# Side-chain changes in a minibinder against a Micrococcales phosphatase

The target was a low molecular weight phosphatase family protein from Micrococcales.

Target sequence: MTASPTVLFICTHNAGRSQLGAHLLAHVAGGSVTATSAGVSPAEHINPVVAEALGELGIDTSEASPRAVTVADLASADVVVTMKPGLSLPGPVVGELVEWSFADPENWGINGVRELRDRVLAKVRTLVPAGS

Starting binder sequence: SMMATLRLIAENLGRASKWIRIARKSDSAAARELIRVLQKLKRKLHATRRAIRARGSATRREEGHVRRIAIYVPLLIKDFQRAERRRRAAQ

Predicted structure:
Amino acid sequence: MTASPTVLFICTHNAGRSQLGAHLLAHVAGGSVTATSAGVSPAEHINPVVAEALGELGIDTSEASPRAVTVADLASADVVVTMKPGLSLPGPVVGELVEWSFADPENWGINGVRELRDRVLAKVRTLVPAGS
Amino acid sequence: SMMATLRLIAENLGRASKWIRIARKSDSAAARELIRVLQKLKRKLHATRRAIRARGSATRREEGHVRRIAIYVPLLIKDFQRAERRRRAAQ
């Protein structure tokens, strides 16, 4: 019995884009993957408008906390998804690297964050294994 | 090259096995994480070695994969040692 693959989403602050990626993947894939996120310069809190937009889908973010990406993260993740170009990672990705580009939702209102959420959801669905 | 890649695999399998044994003597969160990650990396190295041996050659993708693992094994060990020193100093 093999463990579920780990997917790690990375953005700058781990407050918006990577939180969307990880929470949305967990939502649609359930236990077929382990979805995680981190930042290169983590904020103190998840973006509250991002939390609100996820909450509209029934996704609980009360325990979401930005954190720094680590060497262990990059060594062990099966898939790393970068949410913007130019991130300074502490080393190479051992598994598969997937490079996405999404604008930073900092200071966006709920309508803009909803649109971002829906675009990220569409991309996240492409990571779910067929037939699961 | 195939031979260089097989040499890196063997070296890093040995180092990972050694440090898993060392980490098992500790009951810390850092030790559990090191064991988990090194065991996962060993599985990847064994799978890559099997594929190379079955084919009789190493692909560029396989060579890169092994090199990336080889970068991380010593870094993970350093991080574990640093965490253990901090834990002991705090007791």

Every effect came from comparing predicted interfaces, so structures and outcomes alike were computed, not measured.

## 1. H46L

The binder's His46, on helix 2, had no consistent contact with the target. The H46L mutant outperformed the starting design in silico and became the template, the design on which further changes were made. Leu46 found no partner either, so contacts did not explain the gain; leucine may simply have suited the helix better.

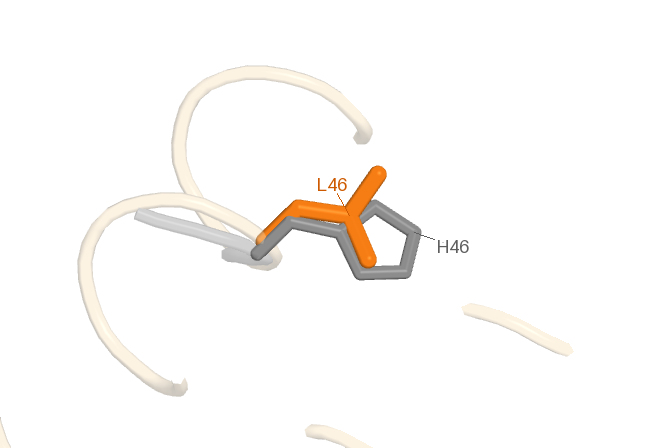
H46L, with the old side chain gray and the new one orange; target residues, otherwise blue, are too distant to appear. The close-ups each come from a single predicted structure, whose polar contacts are dashed; the description keeps to bonds found in a majority of the models.

## 2. R36N and Y72F

Binder Arg36, on helix 2, grazed target Ser76. Tyr72, on helix 3, lay against the target's Val71, Ala75, Gly91, Pro92 and Val94 and hydrogen-bonded to the Pro92 backbone. The double mutant was predicted to bind far more weakly and was dropped. It could not be placed reliably on the target. Losing the tyrosine hydroxyl may have mattered, but R36N could also have been responsible.

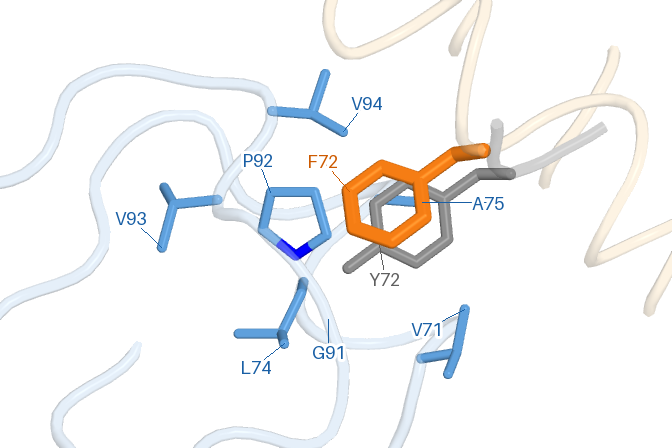
Y72F among target residues including Val71, Ala75, Pro92 and Val94.

## 3. I69R

On binder helix 3, Ile69 rested against Val94 in a target loop. With arginine there, the mutant greatly underperformed the template in silico and was discarded. No dependable binding arrangement emerged, plausibly because a long, charged side chain was a poor partner for a nonpolar valine.

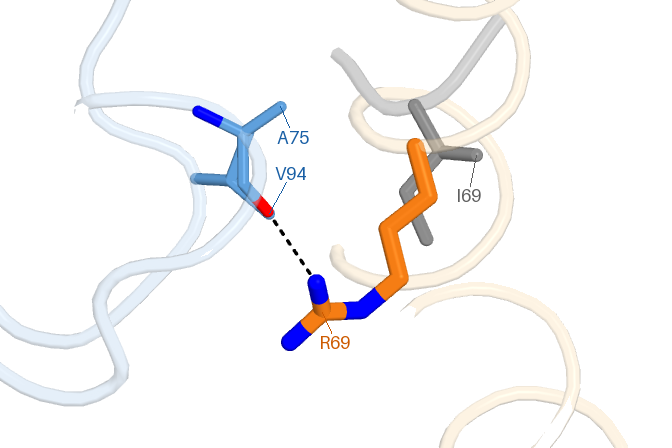
I69R beside target Ala75 and Val94.

## 4. H65L

The binder's His65, a turn earlier on helix 3, touched target Val94 and hydrogen-bonded to its backbone. H65L was predicted to bind more tightly and became the template. Leu65 gave up the hydrogen bond but stayed against Val94, suggesting that nonpolar contact was worth more at this position.

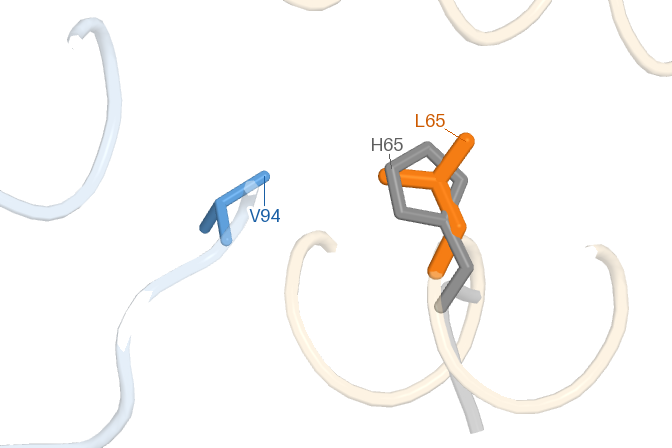
H65L next to target Val94.

## 5. Y72W and L75A

Binder Tyr72 reached both the target helix carrying Val71 and Ala75 and the loop around Pro92, while Leu75, also on helix 3, brushed Val71. This mutant underperformed by a wide margin in silico, so the template stood. Trp72 kept the tyrosine's contacts, including the backbone hydrogen bond, and added target Leu74; the binder's Ala75 still brushed Val71. No lost contact explained the result, though the larger ring may have crowded the interface.

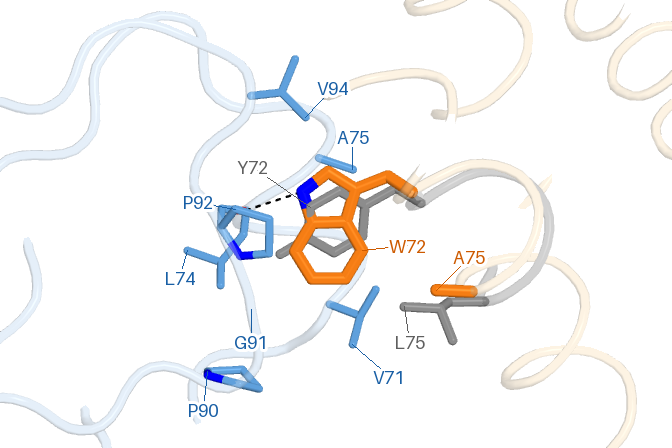
Y72W and L75A with target residues including Val71, Leu74, Ala75, Pro92 and Val94.

## 6. Y72W

Here tryptophan alone replaced binder Tyr72, between the target's helix and loop. Predicted binding was far weaker, and the change was rejected. This time the complex had no trustworthy geometry. Tryptophan was therefore enough to cause a large loss without L75A, probably through its bulk.

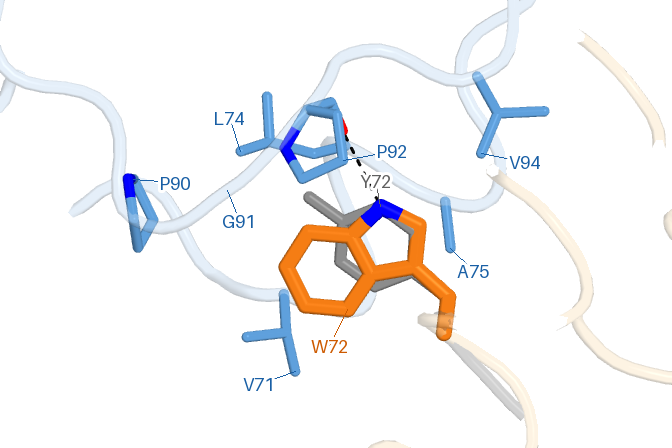
Y72W facing target Val71, Leu74, Ala75 and the loop around Pro92.

## 7. R15L and Y72A

Binder Arg15, on helix 1, had no regular target partner, whereas Tyr72 had its broad footprint and hydrogen bond to target Pro92. The mutant outperformed the template by a large margin in silico, and both changes were carried forward.

Leu15 stayed out of contact, and the binder's Ala72 retained only Pro92. However, binder Ile71 now settled against target Pro92, and binder Leu75 against target Val71. Removing the ring probably let helix 3 fit more closely, although a contribution from R15L could not be excluded.

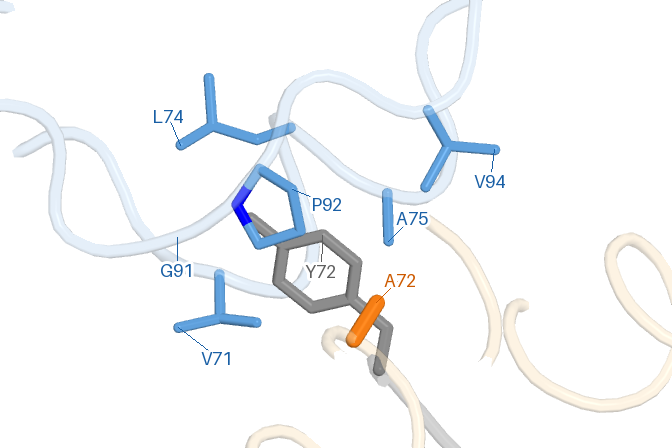
Y72A with target Val71, Leu74, Ala75, Gly91, Pro92 and Val94.

## 8. E33M and R61Y

Glu33, on binder helix 2, leaned on the target's Ala72, and Arg61, on helix 3, made no lasting contact. The mutant performed about like the template in silico and was not adopted. Met33 met the same alanine, and Tyr61 engaged nothing consistently, which fit the unchanged outcome.

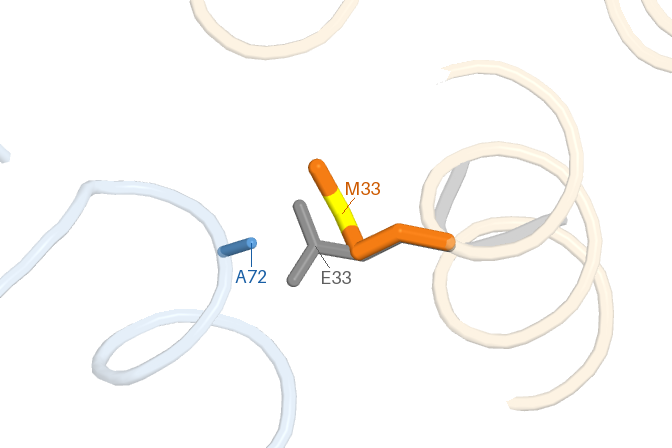
E33M beside the target's Ala72.

## 9. I71A

The binder's Ile71 lay against target Pro92. Trimming it to alanine left predicted binding about the same, and the template was retained. Ala71 only skimmed the proline, but binder Leu76 picked up target Ala75, perhaps offsetting the loss.

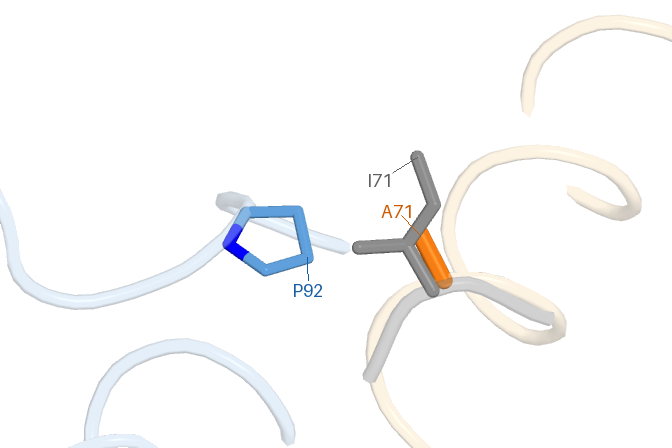
I71A near target Pro92.

## 10. I69W and A72V

On helix 3, binder Ile69 contacted target Val94, and binder Ala72 contacted target Pro92. Enlarging both gave a mutant predicted to bind much more weakly, which was set aside. Trp69 still met Val94, Val72 reached target Ala75, Pro92 and Val94, and binder Leu76 gained Ala75, but binder Leu41 lost it. The extra bulk may have pushed helix 2 away, though neither change was tested alone.

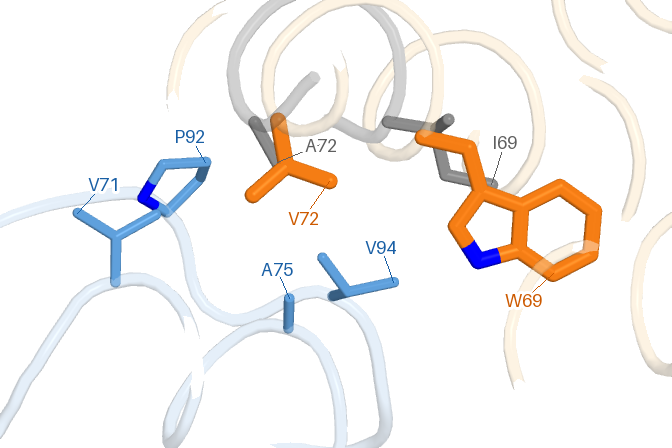
I69W and A72V with target Val71, Ala75, Pro92 and Val94.

## 11. L41V

From binder helix 2, Leu41 reached the target's Ala75 and Val94. In silico, L41V roughly matched the template and did not replace it. The shorter valine lost both contacts, while binder Val37, Arg68 and Leu76 gained target Ala72, Pro92 and Ala75, respectively. A small repositioning may have compensated.

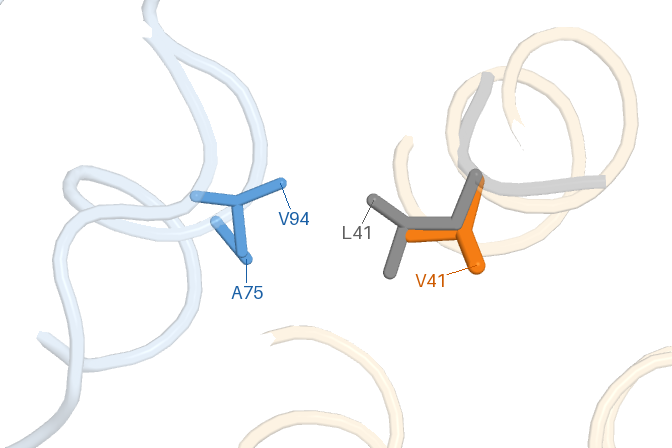
L41V near target Ala75 and Val94.

## 12. E33M

Binder Glu33, which touched the target's Ala72, was now changed by itself. Predicted binding hardly moved, so glutamate stayed. Met33 preserved the contact, suggesting that it relied on the side chain's carbon atoms more than its charge.

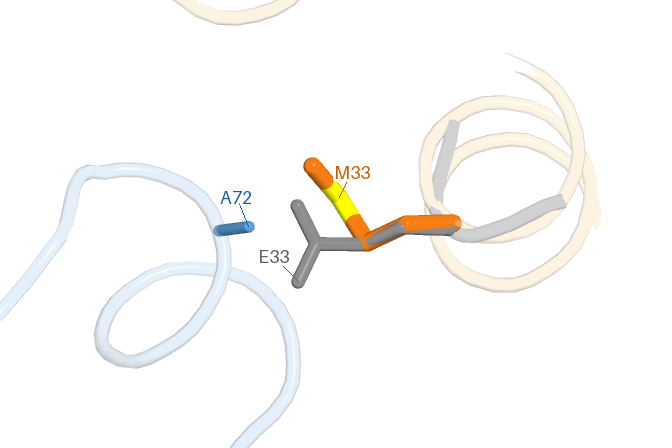
E33M with target Ala72.

## 13. I71M

Methionine replaced binder Ile71, a neighbor of target Pro92. The mutant came out about level in silico and was not kept. Met71 also rested on the proline, and binder Leu76 gained target Ala75. Together with I71A, this suggested a position tolerant of different nonpolar sizes.

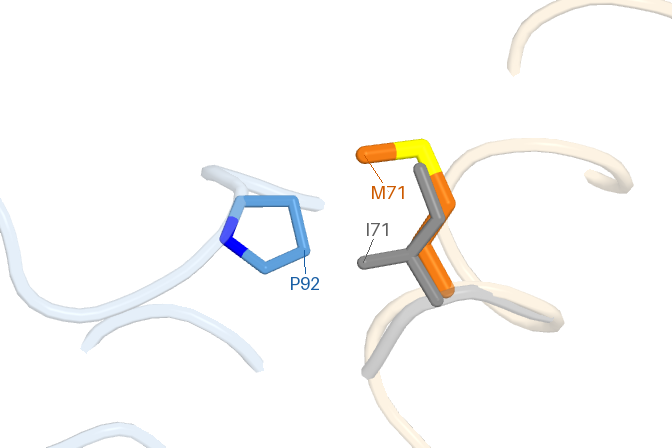
I71M next to target Pro92.

## 14. R61K

Arg61, early in binder helix 3, lacked a stable target contact. R61K was predicted to bind about as tightly as the template, which remained in place. Lys61 kept the positive charge and just reached target Glu96, apparently too lightly to matter.

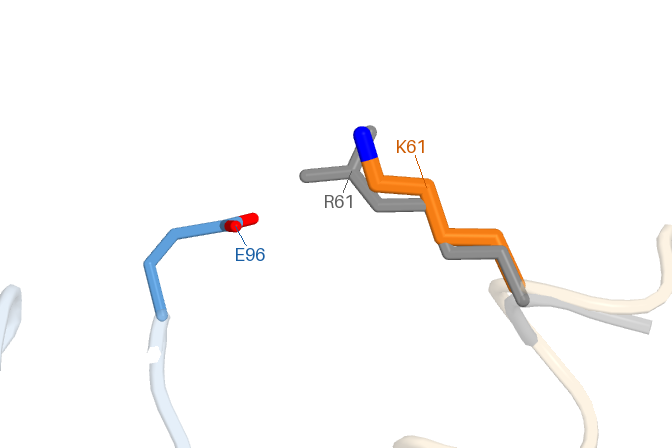
R61K near target Glu96.

## 15. K44N

Lys44, on binder helix 2, had formed a salt bridge with target Asp78 in the starting design, but in the template it only grazed Asp78 and Val94. Asparagine made little difference in silico and was not carried forward. Asn44 held no consistent contact, so the lysine had probably been contributing little by this stage.

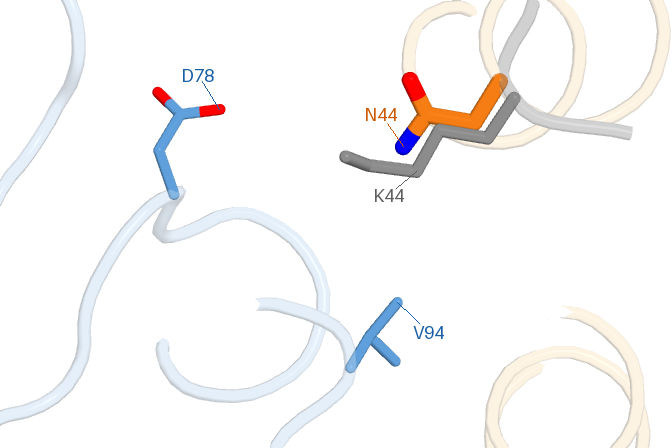
K44N with target Asp78 and Val94.

## 16. A72S

The binder's Ala72 sat against target Pro92. With serine, predicted binding was essentially unchanged, and alanine was retained. Ser72 lightly contacted target Val71, Ala75, Pro92 and Val94, and binder Arg68 gained contact with Pro92. Small size appeared to matter more here than strict nonpolarity.

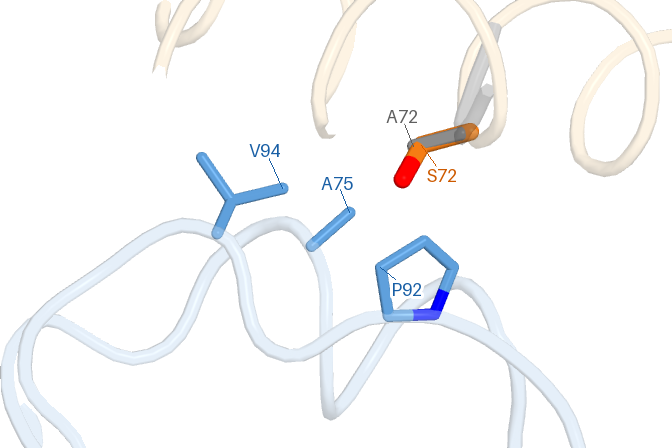
A72S among target Ala75, Pro92 and Val94.

## 17. A10P and G14A

Neither Ala10 nor Gly14, on binder helix 1, had a persistent target contact. The double mutant was on a par with the template in silico and was not adopted. Both new residues also stayed off the interface. Proline usually disrupts helices and alanine favors them, so the changes may have cancelled, or neither mattered.

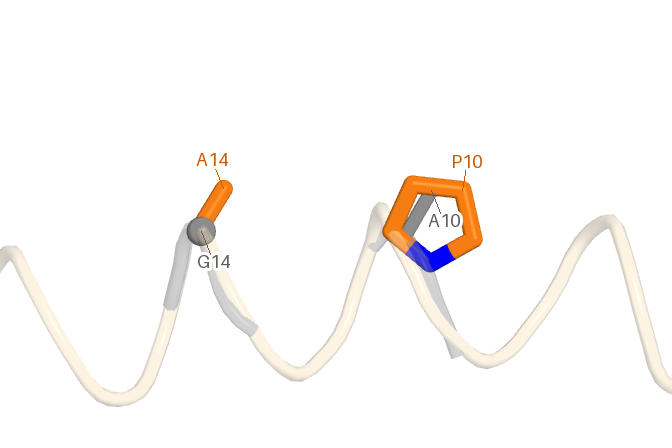
A10P and G14A, with no target residue near enough to show.

## The final design and what the predictions favor

The best design overall was mutant 7, which carried R15L, H46L, H65L and Y72A. It far outperformed the starting design in silico, and its interface was predicted with confidence.

Final binder sequence: SMMATLRLIAENLGLASKWIRIARKSDSAAARELIRVLQKLKRKLLATRRAIRARGSATRREEGLVRRIAIAVPLLIKDFQRAERRRRAAQ

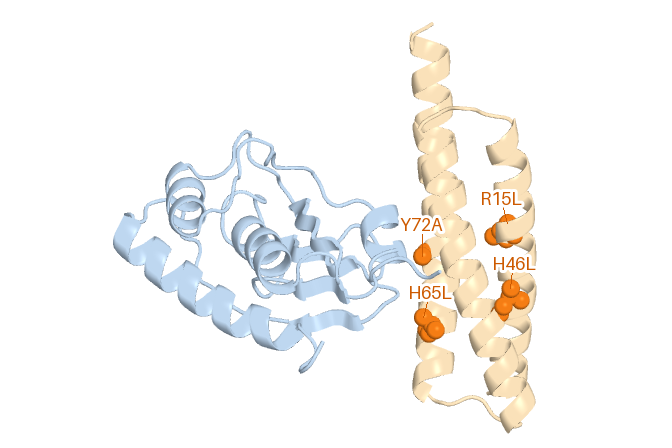
The final complex, with the target pale blue, the binder pale orange and side chains that differ from the start as orange spheres.

The predictions favor a close, largely nonpolar fit along binder helix 3. Leu65 and Ile69 cover target Val94, Ile71 and Ala72 meet target Pro92, and Leu75 and Leu76 cover target Val71. Binder position 72 appears best kept small, as alanine or serine.

On helix 2, Val37 meets target Ser76 and Leu41 meets target Ala75 and Val94. Two basic binder residues, neither ever varied, supply polar contacts: Lys40 pairs with target Asp78 and the Ser76 backbone, and Arg68 hydrogen-bonds to the backbone of target Val93 and Val94.

Binder positions 33, 41, 44, 61 and 71 tolerated the changes tried. The predictions argue against arginine at 69, tryptophan at 72, and enlarging both positions together, even when the added bulk touches more of the target.